# Side-chain changes in a minibinder against a RelE/ParE family toxin

The starting design was a helical minibinder of 70 residues, modelled against a type II toxin-antitoxin system RelE/ParE family toxin from Actinomycetes. Its second helix lay across the target's strands, and its third ran beside a neighbouring loop. Nothing was assayed, so all structures and effects on binding are computed predictions.

Target sequence: MAKSKRGDPVPRPTRKSEYALQFTSREASVGWLNLVATQTNKLQDAWDDLTANPIRNDPECHPLKGELATVTHEGVSHVRRQYELAHGARIWYFVIDHRVLIHYVHTRHPNETK

Starting binder sequence: NEEEAFAELMGRDDLAADAQMVYFLYQERKNAGMSREEIKESFERLLPEFEADGQFAILAKVAKIVMENF

Co-folded model of the target and the binder:
């Protein structure tokens, strides 16, 4: 089957150990799209970090605690994790196997002319 | 009521993003079957956590306003 054409982008190779990113909510996709526009490079850093190792533990990327510690997905409770970008923006996600399931993306996208 | 509070807060540019996050947490609890009283208690426990994290200071103010309208 002839599946590639002249002018097609070269497929980016991936490591077998990479995690796949997936949205589980509309709110996550909306916030992500906002960050594509407003924090492009920081979001690329987040993509690289989350696909390589979504379970590191540092001030930027860590599990949440207390009342925010868990998220329920399809009836199962999972550890809620946070990846922090700039200006208070953050990605909330949980991990199942080799999937990073992004369920909320908080943006600080105010009109800058307060 | 709390739905009116959310609508008002989301209409303010300086609070809208934090109101959206508090609303998401509210909906998460409501979908888990929590009563209004249980959601309020959960938010009462969340409030100190928000206040302790300086990046959540505005979100803490929003949560407090919403709690006053339960």
């Amino acid at each position: 089957m002839a599946k590639s054409k002249r002018g097609d982008p070269v497929p980016r190779p991936t490591r077998k150990s990479e995690y796949a990113l997936q949205f589980t909510s509309r709110e996550a996709s909306v916030g992500w799209l906002n960050l594509v526009a407003t924090q492009t490079n920081k979001l690329q850093d987040a993509w690289d970090d989350l696909t390589a190792n979504p379970i590191r533990n540092d001030p930027e990327c860590h599990p949440l605690k207390g009342e925010l510690a868990t998220v329920t997905h399809e009836g199962v409770s999972h550890v809620r994790r946070q990846y922090e970008l700039a200006h208070g923006a953050r990605i909330w996600y949980f991990v199942i196997d080799h999937r990073v399931l992004i369920h909320y993306v908080h943006t600080r996208h105010p009109n800058e002319t307060k | 009521n709390e739905e009116e509070a959310f609508a008002e807060l989301m209409g303010r540019d300086d609070l809208a993003a934090d109101a959206q996050m508090v609303y998401f947490l509210y909906q998460e609890r409501k979908n888990a079957g929590m009563s209004r009283e249980e959601i309020k208690e959960s938010f009462e426990r969340l409030l100190p956590e928000f206040e302790a994290d300086g990046q959540f200071a505005i979100l803490a103010k929003v949560a407090k306003i919403v709690m006053e309208n339960f």

On binder helix 2, Met21, Phe24 and Leu25 covered a patch that included target Leu68, Trp92, His103 and Tyr104. On either side, binder Asp18 and Glu28 formed salt bridges with target Arg108 and Arg80, respectively. Binder Arg29 and several helix 3 residues gathered around target Glu67.

## Q55R

Q55R was likely a setback for predicted binding. In a binder loop, Gln55 had hydrogen-bonded to target Glu84 and Arg90 and, through its backbone, to Arg108. Arginine replaced this network with a salt bridge to Glu84. A neutral amide may fit better than another positive charge beside these target arginines.

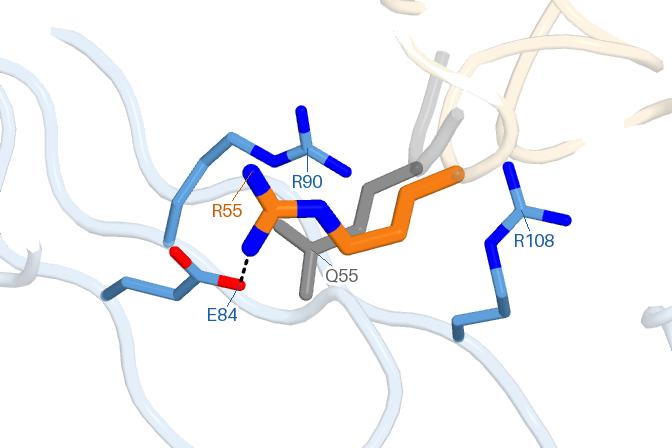
Q55R, with the old side chain in gray, the new one in orange, and target Glu84, Arg90 and Arg108 in blue. In every panel, a dashed line is a polar contact in that particular model; the discussion ignores those that don't recur across predictions.

## E49D

The E49D change was predicted to be neutral for binding. Glu49 on binder helix 3 had hydrogen-bonded to the backbone of target Glu67, whereas the shorter aspartate made no lasting contact. That bond apparently contributed little here, and the baseline kept glutamate.

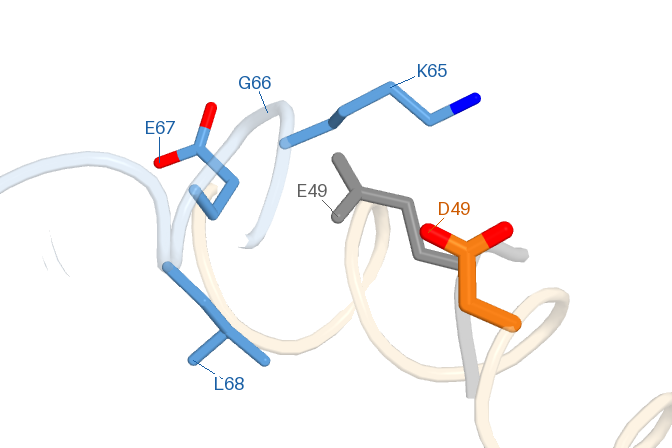
E49D beside target Lys65, Gly66, Glu67 and Leu68.

## F24I/L46M

With F24I/L46M applied, modelled binding was greatly reduced. Binder Phe24 had rested against target Glu27, His103 and Tyr104, but isoleucine only grazed the first two, and binder Met21 lost its backbone hydrogen bond to Tyr104. Binder Met46 preserved leucine's contacts with target Glu67 and Leu68. The missing ring was the likelier cause, although neither change was tested alone.

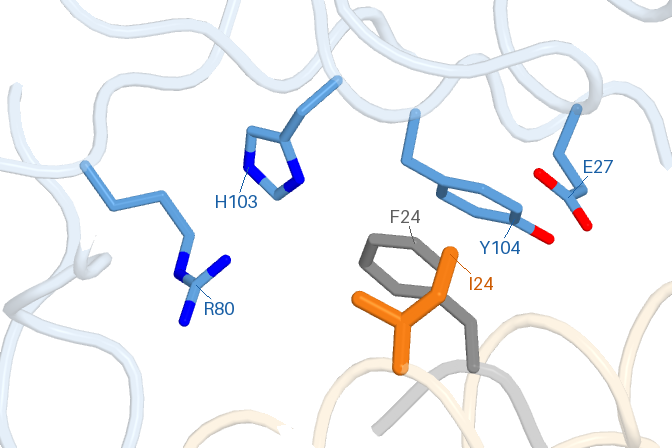
F24I with target Glu27, Arg80, His103 and Tyr104.

## D18L/S42A

D18L/S42A weakened predicted binding. Binder position 18 exchanged its salt bridge with target Arg108 for nonpolar contact with Pro110. On helix 3, alanine lacked the hydroxyl that had bonded binder Ser42 to target Glu67. Either polar loss could have contributed.

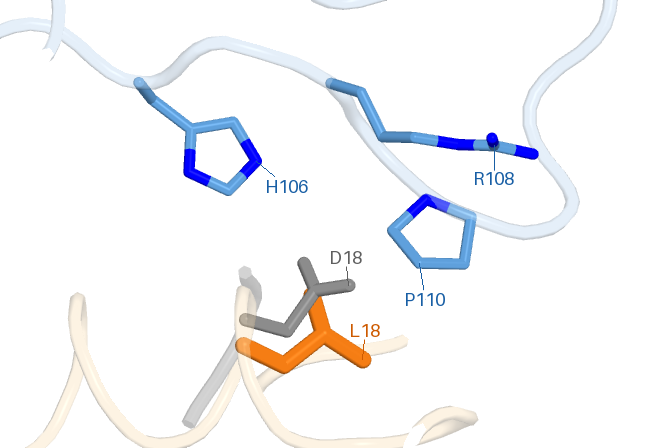
D18L near target His106, Arg108 and Pro110.

## L46V

The L46V variant was predicted to bind less tightly than the baseline. Leu46 on binder helix 3 had touched both target Glu67 and Leu68, while valine reached only Glu67. Leucine's extra length probably mattered for reaching the hydrophobic part of this loop.

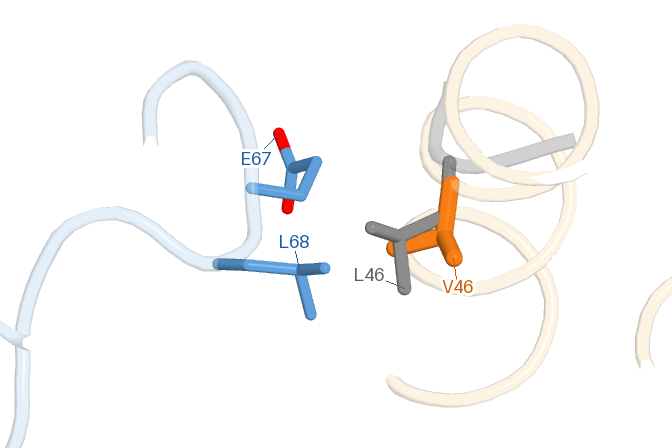
L46V beside target Glu67 and Leu68.

## A17D/Q20R

For A17D/Q20R, the model indicated improved binding, and this variant became the baseline. Early in binder helix 2, Ala17 had hardly reached the target. Aspartate lay against target Thr107, hydrogen-bonding to it and to the backbone of His109. Binder Arg20, like the glutamine before it, only brushed target Tyr104, and binder Gln55 lost its bond to target Glu84. The new hydrogen bonds offered a plausible explanation, but the two changes were not separated.

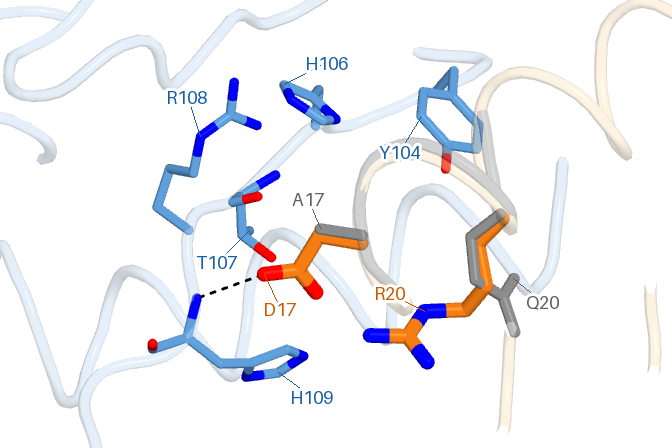
A17D/Q20R with target Tyr104, His106, Thr107, Arg108 and His109.

## L25V

L25V was likely a wash for predicted binding, and the baseline kept leucine. On binder helix 2, valine still met target Leu68 and Trp92, suggesting that a smaller hydrophobic group sufficed. Elsewhere, a salt bridge formed between binder Arg29 and target Glu67, while one between binder Asp53 and target Arg90 disappeared.

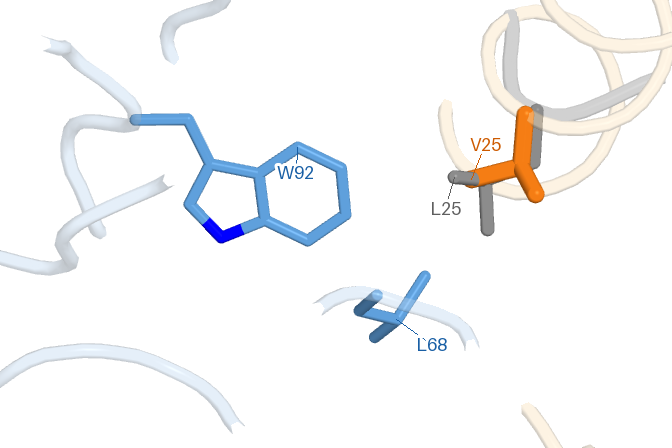
L25V against target Leu68 and Trp92.

## D17Q/E28Y

The D17Q/E28Y change severely hurt predicted binding. It removed two carboxylates from binder helix 2, one bonded to target Thr107 and His109 and the other paired with target Arg80. The variant could not be placed reliably on the target, leaving its new contacts unknown and the share of each change unresolved.

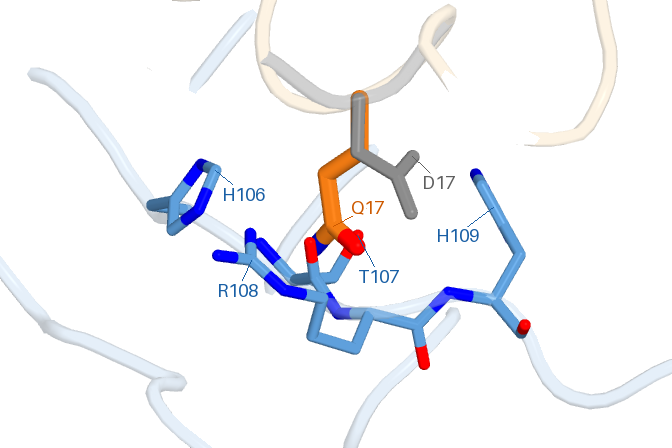
D17Q, laid onto the earlier design's pose, with target His106, Thr107, Arg108 and His109.

## L59S

With L59S applied, computed binding was greatly enhanced, and the change joined A17D/Q20R in the baseline. Leu59 on binder helix 4 had made no persistent target contact, and serine only skimmed target Arg90. Binder Glu49 settled against target Gly66 and bonded to the backbone of Glu67, though close to that residue's negative charge. Binder Asp53 lost its salt bridge with target Arg90. These mixed shifts did not explain so large a gain.

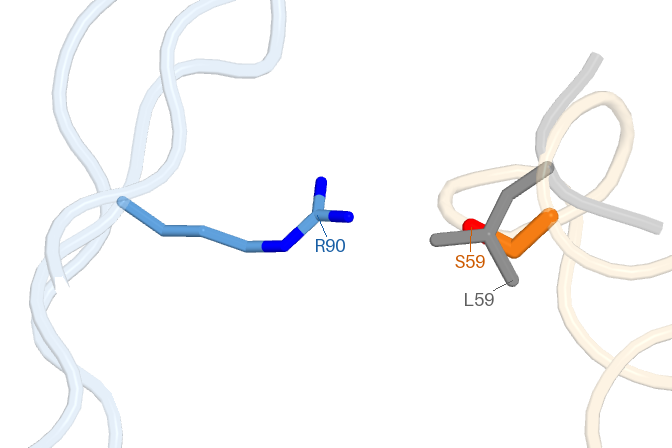
L59S near target Arg90.

## F24S

F24S sharply weakened predicted binding. Serine on binder helix 2 kept contact with target Tyr104 but lost Glu27 and His103. A small polar group presumably could not cover the surface that the phenyl ring had spanned.

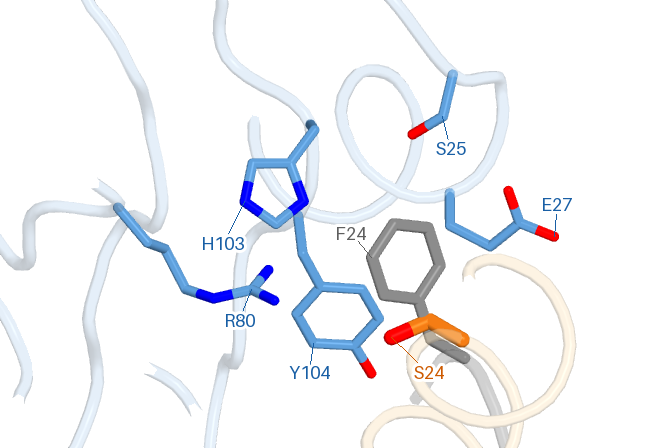
F24S with target Ser25, Glu27, Arg80, His103 and Tyr104.

## M21I/E28Y

The M21I/E28Y variant was expected to bind far less tightly than the baseline. Binder Met21 had nestled among target Trp92, Tyr104 and His106, and binder Glu28 had paired with target Arg80. No trustworthy arrangement of the new complex emerged. Branched isoleucine may fit those rings less well than flexible methionine, but E28Y also appeared in the earlier variant that could not be placed, and neither change was isolated.

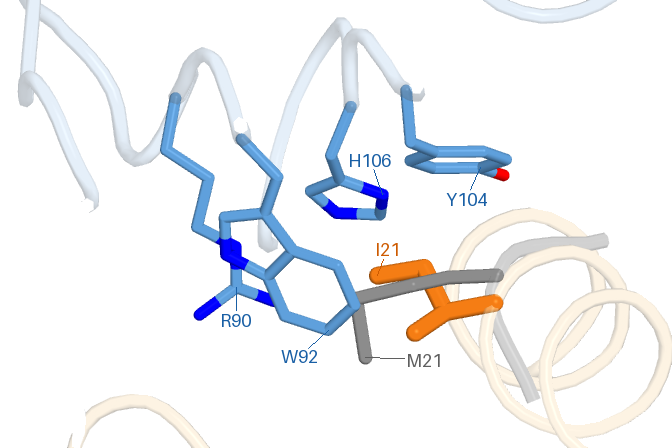
M21I with target Arg90, Trp92, Tyr104 and His106.

## D14L/F24R

For D14L/F24R, the model indicated heavily impaired binding. Binder loop position 14 made no stable target contact before or after. Binder Arg24 formed a salt bridge with target Glu27 and still touched Tyr104, but no longer lay against His103. The charge pair seemingly could not replace the ring, though an effect of D14L remained possible.

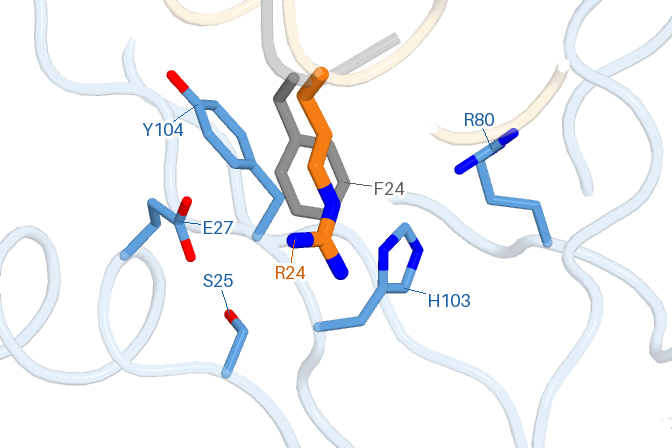
F24R with target Ser25, Glu27, Arg80, His103 and Tyr104.

## F24V

F24V was likely a major setback for predicted binding. Like serine, valine at this binder position retained target Tyr104 and gave up Glu27 and His103. Hydrophobicity alone therefore seemed insufficient, and the site probably needed the reach and flat face of the ring.

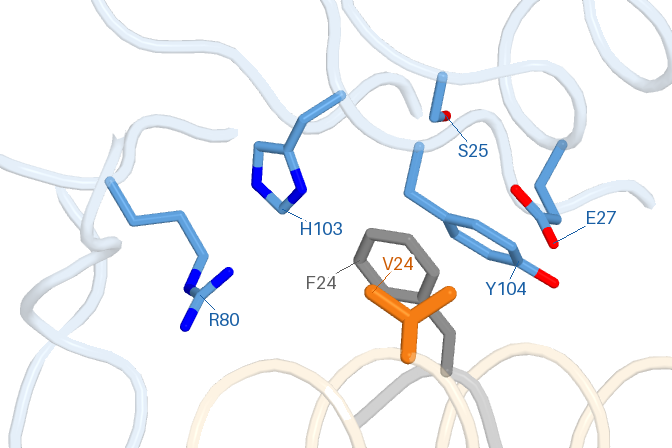
F24V with target Ser25, Glu27, Arg80, His103 and Tyr104.

## E28Q

The E28Q change hurt modelled binding. On binder helix 2, glutamine lost the salt bridge and made only glancing contact with target Val71, Arg80 and His103. Because the two side chains are nearly the same size, the result pointed to the negative charge.

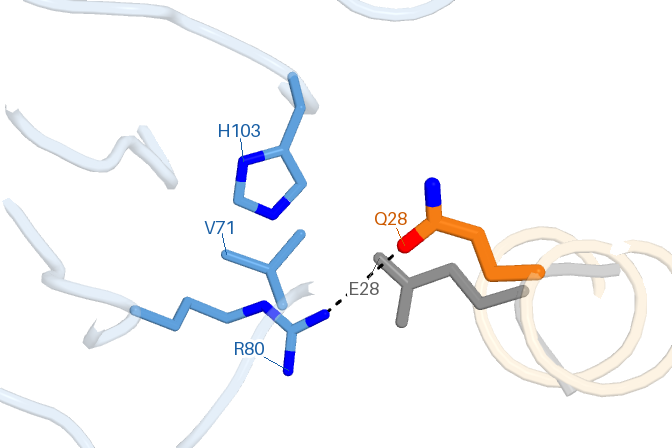
E28Q near target Val71, Arg80 and His103.

## D14S

With D14S applied, predicted binding was maintained. Neither aspartate nor serine in this binder loop engaged the target consistently, which may explain the tolerance. The baseline kept Asp14.

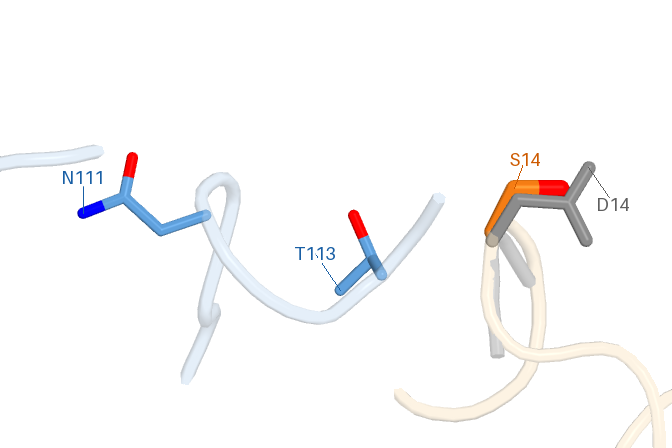
D14S with target Asn111 and Thr113.

## E28W

E28W weakened computed binding. The binder's new tryptophan lay against target Val71 and His103 and hydrogen-bonded to the backbone of Thr72. However, the salt bridge with target Arg80 was gone, as was the bond from binder Arg29 to the backbone of target Glu67. The added surface apparently did not repay those losses.

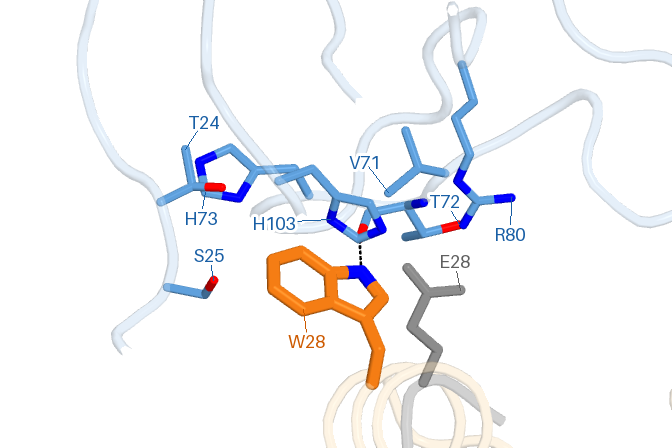
E28W with target Thr24, Ser25, Val71, Thr72, His73, Arg80 and His103.

## A17D/Q20R/L59S and the target's preferences

The best design overall carried A17D/Q20R/L59S. It had a confidently modelled interface and was predicted to bind far better than the starting design.

Final binder sequence: NEEEAFAELMGRDDLADDARMVYFLYQERKNAGMSREEIKESFERLLPEFEADGQFAISAKVAKIVMENF

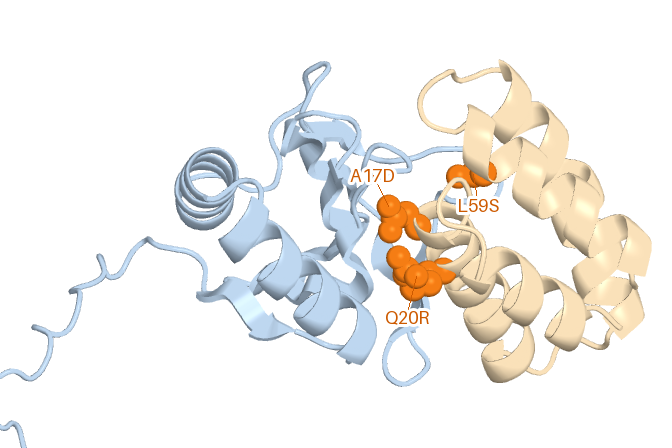
The final complex, with the target in pale blue, the binder in pale orange and the A17D/Q20R/L59S side chains as orange spheres.

The predictions favored a hydrophobic face on binder helix 2, flanked by acidic residues. Phe24 had the strongest support, since every variant that replaced it fared far worse. Met21 sat among the target's aromatic rings, though it was never changed alone, and position 25 accepted leucine or valine. At the edges, the favored arrangement placed binder Glu28 against target Arg80 and, on the evidence of paired changes, binder Asp18 against target Arg108 and binder Asp17 beside target Thr107 and His109.

Elsewhere on the binder, the predictions preferred leucine's reach at position 46, glutamine over arginine at 55, and serine over leucine at 59, while tolerating D14S and E49D. They argued against removing the ring at 24, shortening Leu46, or trading the flanking salt bridges for neutral or bulky side chains.